# Recognition of a bacterial SCP2 domain by a nanobody

The target is a bacterial SCP2 domain-containing protein, of which this sequence may represent one domain: MAEFLSSEWISALNEAAVSHSGLKEISLTTELTLGYRITDGPSWGLTVNKGKVSVYSGTDDAENVWFTTNRSTALKIANGTEDPLEAIIAGKLEIGGDPRVLVEQHDLFKGLGDVFASCRPD

Its binding site is largely helical, with hydrophobic side chains among charged ones. The binder is a 117-residue nanobody that starts as: QVQLVESGGGLVQAGDSLRLSCAASGRTEIILISGWFRQAPGKERERVASIYNTKGDTDYADSVKGRFTISRDNAKRTLYLQMNTLKPEDTAVYYCAALSVSNDVYWGQGTQVTVSS

Predicted complex (target, then binder):
């Protein structure tokens, strides 16, 4: 089993994202680098480049938008027990960069939810 | 400064309907996402419904799908929550919230909804 935020978990997430046909379709015209900055654990992110999604470890200077949160909140989001939008509004997950991305790319975030669901940590 | 004020709460019986309103006042800002949240005694605050400004897309908590409807009247700067077929488990303080283009989050003070069996 892949531990949350481990290199195995990141690799599994990347494999799930690459194989997700719906996510490919909804991202065909998107260029976006999205970061998950974890204050007390490993940070990670993903790039979307016109239908190609890849997941990476660490942070990237090219991130257009990022979420800053702690490991506990990140785990709840990853295992589906906390809604990312609820966390942003409640101040548990801080958004950096351009918040318009949340609205403009709403369908993409829904597709990413499917990918998270396929890789839920225990 | 933007201020949000909820109204429309009250005591009702199971099966009744209520409509909550959230009026915005003060500085006009572009609002990206608005939502209704609730907190029952002894529980964490949870999202009830949200509406996205661009296309008007909506999301609902599973516990309220088909019973609650979120809507917005931009001319009145007012967010609504129509709550139908209310259940005792809907009893909570209901809050509205908004995320602006400036990355600011605004909260109302809350309005109590109590549903008796």
């Amino acid at each position: 089993m892949a531990e949350f935020l481990s290199s195995e978990w990141i690799s599994a997430l990347n494999e799930a994202a690459v194989s997700h046909s719906g996510l490919k379709e909804i991202s065909l015209t998107t260029e976006l680098t999205l970061g998950y900055r974890i204050t007390d654990g490993p940070s990670w992110g993903l790039t979307v480049n016109k239908g190609k999604v890849s997941v990476y470890s660490g942070t990237d200077d090219a991130e257009n938008v990022w979420f800053t949160t702690n490991r506990s909140t990140a785990l709840k989001i990853a295992n589906g027990t906390e809604d990312p939008l609820e966390a942003i509004i409640a101040g548990k997950l801080e958004i950096g960069g351009d918040p318009r991305v949340l609205v403009e790319q709403h369908d993409l975030f829904k597709g990413l939810g499917d990918v998270f669901a396929s890789c839920r940590p225990d | 400064q933007v201020q949000l004020v909820e109204s429309g709460g009250g005591l009702v019986q199971a099966g009744d309907s209520l409509r909550l309103s959230c009026a915005a006042s003060g500085r006009t800002e572009i609002i990206l996402i608005s939502g209704w949240f609730r907190q029952a005694p002894g529980k964490e605050r949870e999202r009830v419904a949200s509406i996205y400004n661009t296309k008007g897309d909506t999301d609902y908590a599973d516990s309220v799908k088909g019973r609650f409807t979120i809507s917005r009247d931009n001319a009145k700067r007012t967010l609504y929550l129509q709550m139908n077929t209310l259940k005792p488990e809907d009893t909570a303080v209901y809050y509205c919230a908004a995320l602006s283009v400036s990355n600011d989050v605004y909260w109302g003070q809350g309005t109590q909804v109590t549903v008796s069996s």

The site takes in target residues Glu82 to Ala90, a strand at Ile95, and a helical stretch from Pro99 to Lys110. Numbering is sequential along each chain and follows no antibody scheme. All complexes here are computed models, and all outcomes are predictions rather than measurements.

## 1. Lys55→Gly and Asp57→Asn

Both mutations lie in the binder's CDR2. Lys55 has no stable contact, while Asp57 packs and hydrogen-bonds with target His106, close to target Asp107. The variant is predicted to bind more tightly than the start and becomes the working design.

Asn57 keeps the packing, binder Tyr52 takes over hydrogen bonding to His106, and Gly55 remains unengaged. Relief of repulsion between the aspartates is a plausible cause, although the glycine may contribute.

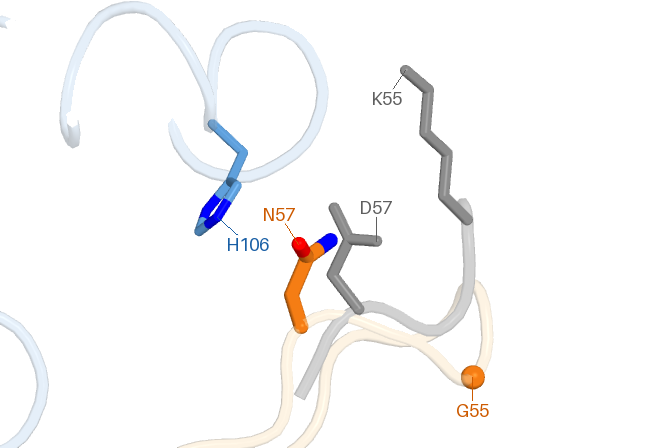
Asp57→Asn and Lys55→Gly with target His106, showing old side chains in gray, new ones in orange and target residues in blue. Here and below, any dashes link polar atoms that lie close in one sampled model; the discussion ignores those that don't recur across predictions.

## 2. Ala97→Gln and Leu99→Met

In CDR3, Ala97 grazes target Ile89 and Leu99 rests against target Ile88. With these mutations in place, predicted engagement is far worse, and the working design stands. No reliable pose emerges. A longer, polar glutamine may fit poorly against these isoleucines.

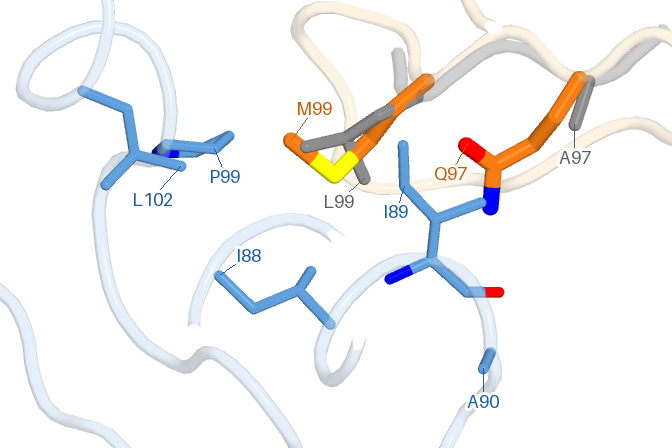
Leu99→Met and Ala97→Gln laid onto the earlier pose, near target Ile88 and Ile89.

## 3. Asn103→Ser and Val105→Ala

Further along CDR3, Asn103 contacts target Ile95 and Pro99, and Val105 contacts target Ile89. The substitutions enhance predicted affinity and are carried forward.

Ser103 only brushes its partners, while Ala105 still meets Ile89. In the binder's framework, Phe37 gains packing with target Leu85, and Arg45 a salt bridge with target Glu86. Binder Tyr52 loses its hydrogen bond, and binder Ile33 its contact with target Val103. Smaller side chains may let the framework settle closer.

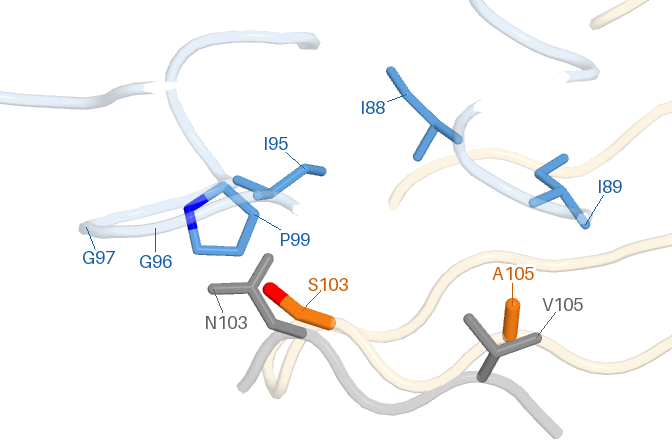
Asn103→Ser and Val105→Ala near target Ile89, Ile95 and Pro99.

## 4. Glu29→Asp, Asn53→Leu, Thr54→Gly and Ser102→Asn

Asn53 and Thr54 in CDR2 skim target Val103, whereas Glu29 in CDR1 and Ser102 in CDR3 have no steady partner. In a word, the prediction is better, and all four mutations join the working design.

Leu53 now packs against Val103, and the other new residues make no lasting contact. This nonpolar pairing is the likeliest explanation, though it is not tested alone.

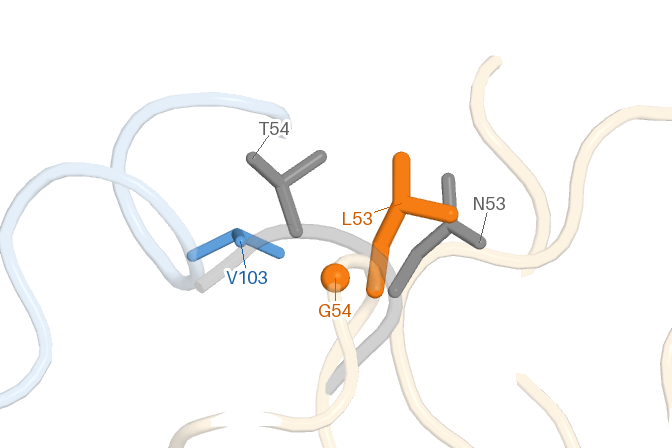
Asn53→Leu and Thr54→Gly with target Val103.

## 5. Ser50→His, Asn57→Tyr, Ala97→Val and Ala98→Phe

In CDR2, Ser50 grazes target Leu85 and Asn57 lies against target His106. In CDR3, Ala97 packs against target Ile89, which Ala98 just reaches. Binding is predicted to be far looser than in the working design, which is retained. Modelling finds no convincing pose, perhaps because enlarging all four side chains crowds the interface.

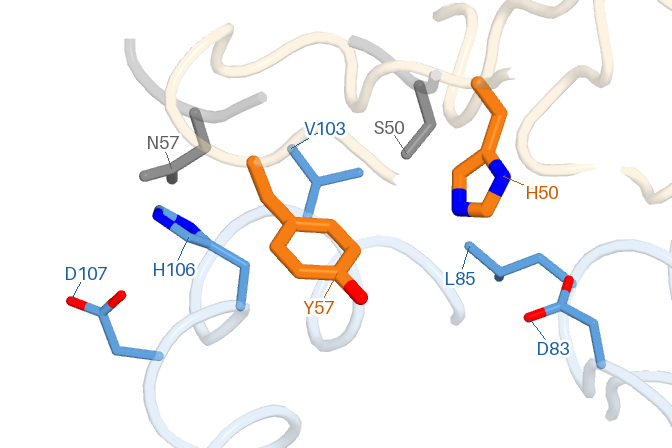
Asn57→Tyr and Ser50→His near target Asp83, Leu85 and His106.

## 6. Val101→Tyr and Ser103→Ile

Within CDR3, Val101 leans on target Arg100, and Ser103 lightly touches target Ile95 and Pro99. With these mutations, the target is expected to be engaged far less well, and neither is kept. The binder cannot be placed reliably. The loop may lack room for the added bulk.

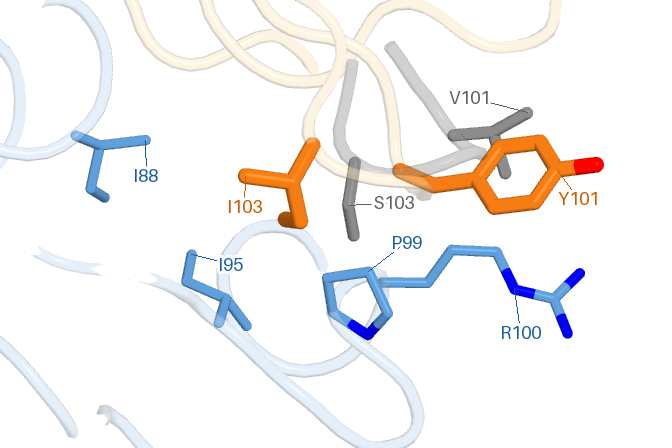
Val101→Tyr and Ser103→Ile near target Ile95, Pro99 and Arg100.

## 7. Leu32→Glu, Tyr52→Phe, Asn57→Trp and Ala97→Met

Leu32 in CDR1 covers target Pro99, Arg100 and Val103. Tyr52 meets target Val103 and His106, Asn57 shares that histidine, and Ala97 meets target Ile89. The substitutions sharply reduce predicted affinity and are discarded. No dependable pose results. Placing a carboxylate against proline and valine is one likely cost, but the other mutations could matter as much.

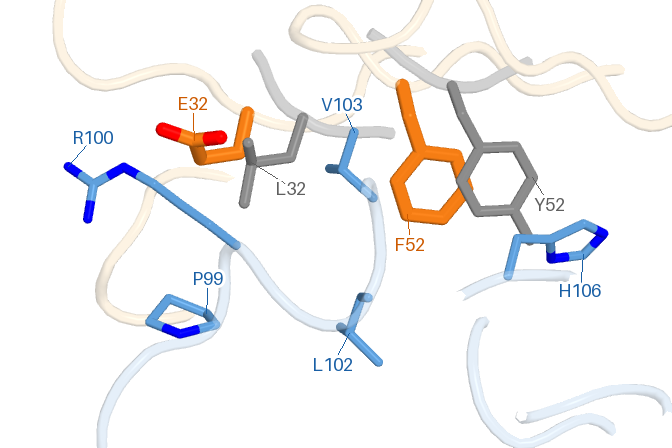
Tyr52→Phe and Leu32→Glu near target Pro99, Val103 and His106.

## 8. Asn57→Ser and Leu99→Val

Asn57 contacts target His106, and Leu99 contacts target Ile88. The computed verdict is worse, so the working design stays.

The binder adopts a different pose, with Ser57 disengaged and Val99 against target Leu85, Ile88 and Ile89. The valine's new contacts apparently do not compensate for the rearrangement or the lost histidine packing.

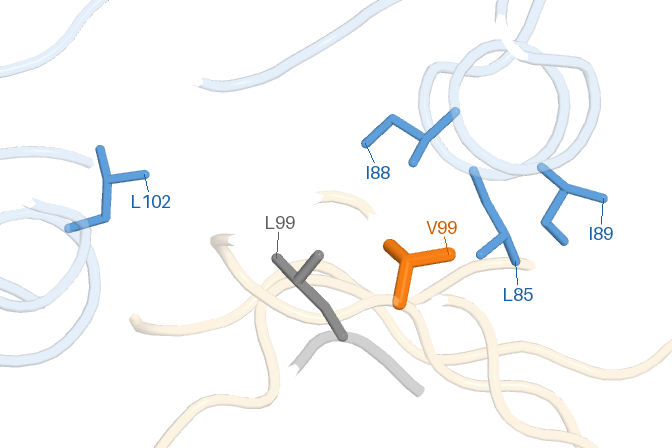
Leu99→Val with target Leu85, Ile88, Ile89 and Leu102.

## 9. Tyr52→Arg and Tyr106→Asn

Tyr52 rests on target Val103 and His106, while binder Tyr106 in CDR3 grazes target Ile89. The variant is predicted to be a much looser binder and is dropped. Its pose is unresolved. Arginine may be a poor replacement for an aromatic ring on this partly nonpolar surface.

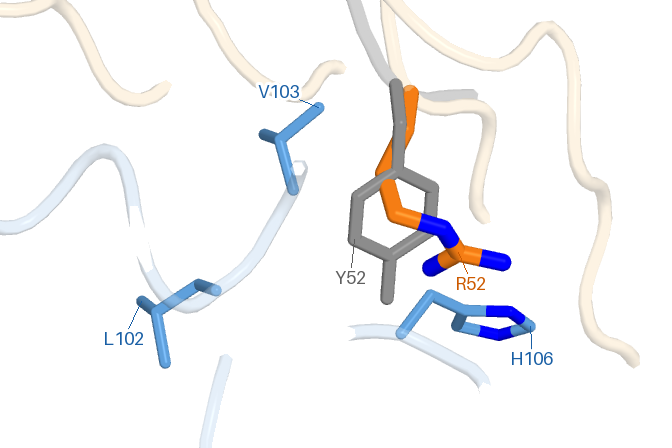
Tyr52→Arg with target Leu102, Val103 and His106.

## 10. Leu32→Glu and Tyr106→Thr

Leu32 sits on target Pro99, Arg100 and Val103, and Tyr106 borders target Ile89. With both replaced, modelled engagement is far worse, and the working design is unchanged. There is no trustworthy pose. As in step 7, burying glutamate may cost more than any attraction to Arg100 repays, though neither step isolates it.

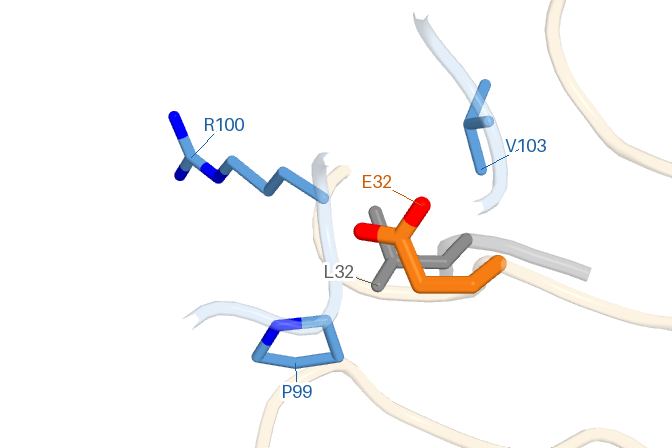
Leu32→Glu with target Pro99, Arg100 and Val103.

## 11. Tyr52→Gly and Leu99→Ile

Tyr52 spans target Val103 and His106, and Leu99 adjoins target Ile88. The pair greatly reduces expected affinity and is set aside. No clear pose forms. Glycine removes the ring's packing surface and isoleucine branches nearer the backbone, so either could unsettle the fit.

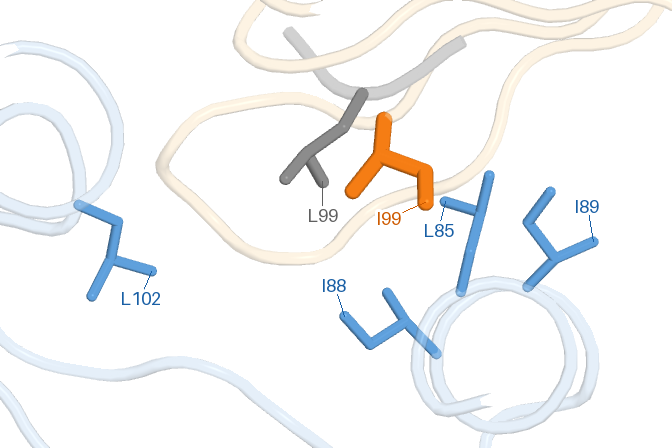
Leu99→Ile with target Leu85, Ile88, Ile89 and Leu102.

## 12. Leu32→Trp and Ser50→Gly

Leu32 contacts target Pro99, Arg100 and Val103, and Ser50 just reaches target Leu85. In short, the prediction is far worse, and neither mutation is adopted. The binder's placement is uncertain. Tryptophan may be too large here, and glycine may loosen the base of CDR2.

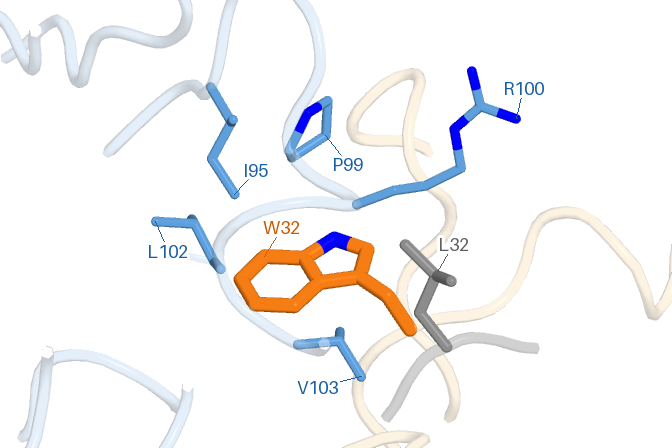
Leu32→Trp near target Pro99, Arg100 and Val103.

## 13. Leu53→Phe, Asp59→Asn, Ala98→Leu and Ser103→Tyr

In CDR2, Leu53 meets target Val103, while Asp59 hydrogen-bonds to target His106 and forms a salt bridge with target Lys110. Ala98 skims target Ile89, and Ser103 target Ile95 and Pro99. Predicted binding is far looser, so the working design remains.

The pose shifts. Phe53 reaches target Leu102 and Phe109, and Tyr103 packs against Ile95 and hydrogen-bonds to its backbone. However, Asn59 merely grazes target Asp83, Leu98 has no steady partner, and binder Leu32 trades target Arg100 and Val103 for Leu102. Losing the salt bridge and established packing probably outweighs the gains.

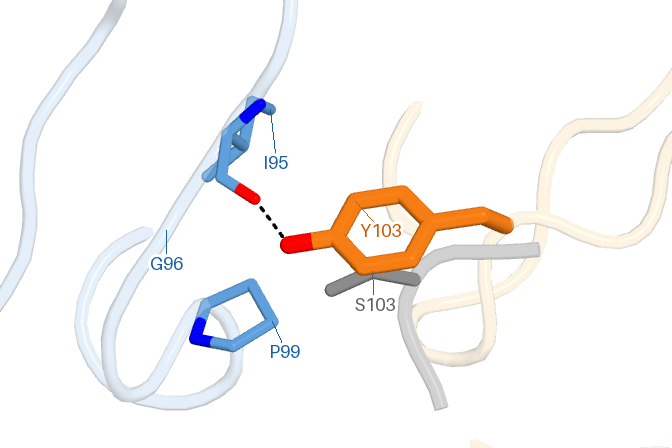
Ser103→Tyr with target Ile95, Gly96 and Pro99.

## 14. Leu32→Ile and Ala105→Ser

Leu32 lies across target Pro99, Arg100 and Val103, and Ala105 against target Ile89. With these mutations in place, the target is predicted to be engaged better, and both enter the working design.

Both residues keep their partners, and Ser105 adds a hydrogen bond to the Ile89 backbone. That bond may explain the gain, as may a closer fit of isoleucine.

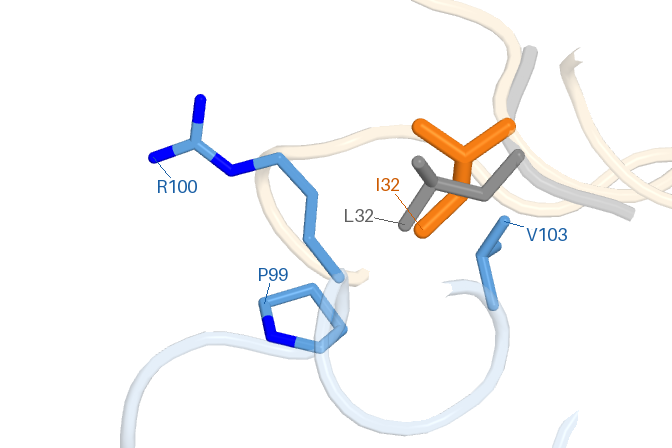
Leu32→Ile with target Pro99, Arg100 and Val103.

## 15. Ile33→Val and Asp59→Tyr

Ile33 in CDR1 contacts target Leu85, Leu102 and Val103, and Asp59 engages target His106 and Lys110. The substitutions strongly reduce computed affinity and are not retained. No reliable pose is found. Shortening a hydrophobic contact and removing the lysine's acidic partner are both plausible causes.

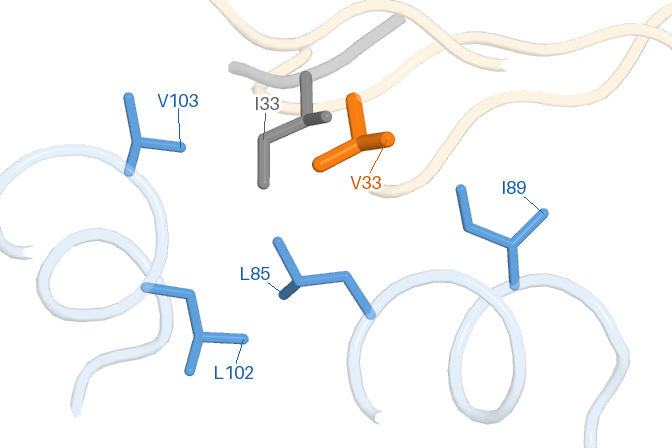
Ile33→Val with target Leu85, Ile89, Leu102 and Val103.

## 16. Ile32→Leu and Asn57→Ser

Ile32 covers target Pro99, Arg100 and Val103, and Asn57 meets target His106. Put simply, the prediction is worse, and the working design holds. Leu32 and Ser57 keep the same partners, so the contacts do not explain the decline.

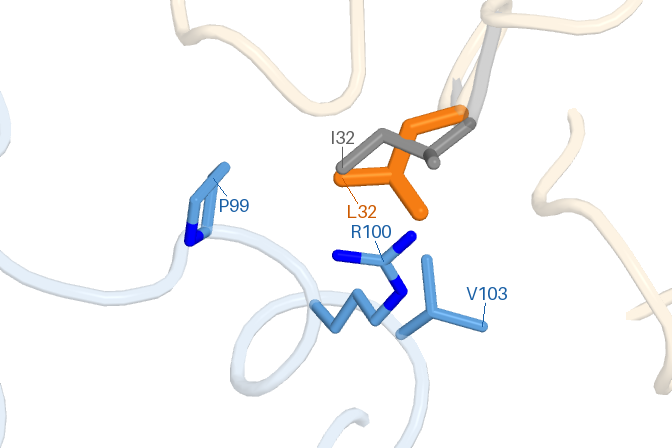
Ile32→Leu with target Pro99, Arg100 and Val103.

## 17. Ile32→Val and Leu53→Ser

Ile32 packs against target Pro99, Arg100 and Val103, while Leu53 now only brushes Val103. The variant is expected to bind far more loosely and is not kept.

Val32 retains only faint contact with Arg100 and Val103. Ser53 still skims Val103, but binder Ile33 loses it. Thinner nonpolar cover around this target valine is the likely cost.

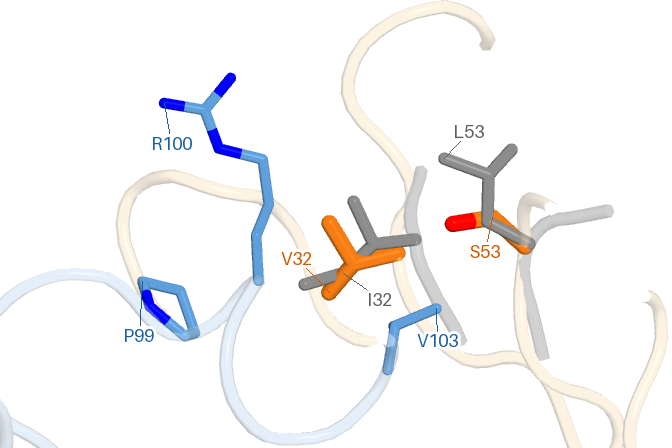
Ile32→Val and Leu53→Ser with target Pro99, Arg100 and Val103.

## What the target asks of a binder

The best design comes from step 14 and also builds on steps 1, 3 and 4. Its interface is confidently modelled, and its predicted binding is far better than at the start.

Final sequence: QVQLVESGGGLVQAGDSLRLSCAASGRTDIIIISGWFRQAPGKERERVASIYLGGGNTDYADSVKGRFTISRDNAKRTLYLQMNTLKPEDTAVYYCAALSVNSDSYWGQGTQVTVSS

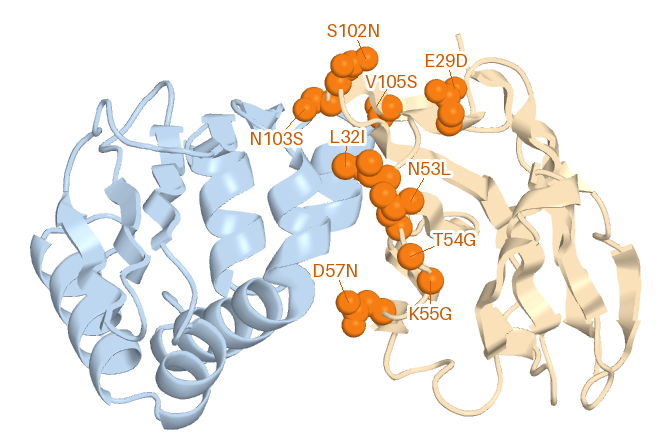
The final complex, with the target pale blue, the binder pale orange and side chains that differ from the start as orange spheres.

Because the mutations come in groups, preferences at single positions are inferences. Along the target's Pro99 to Lys110 stretch, the predictions favor medium-sized aliphatic residues at binder positions 32, 33 and 53, with aromatic Tyr52 alongside. They also favor neutral Asn57 near target Asp107, and acidic Asp59 facing target His106 and Lys110.

Around target Leu85, Ile88 and Ile89, the favored binder presents Phe37, Leu99 and Trp107, keeps Ala97 small, and offers the target's backbone a hydrogen bond from Ser105. Framework Arg45 and Arg47, never varied here, pair with target Glu86 and Asp83, respectively.

The predictions disfavor variants that put charge or a markedly different size at binder position 32, replace Tyr52 or Asp59, or add bulk at positions 97, 98 and 103. Overall, they favor closely fitted nonpolar packing bordered by complementary charges.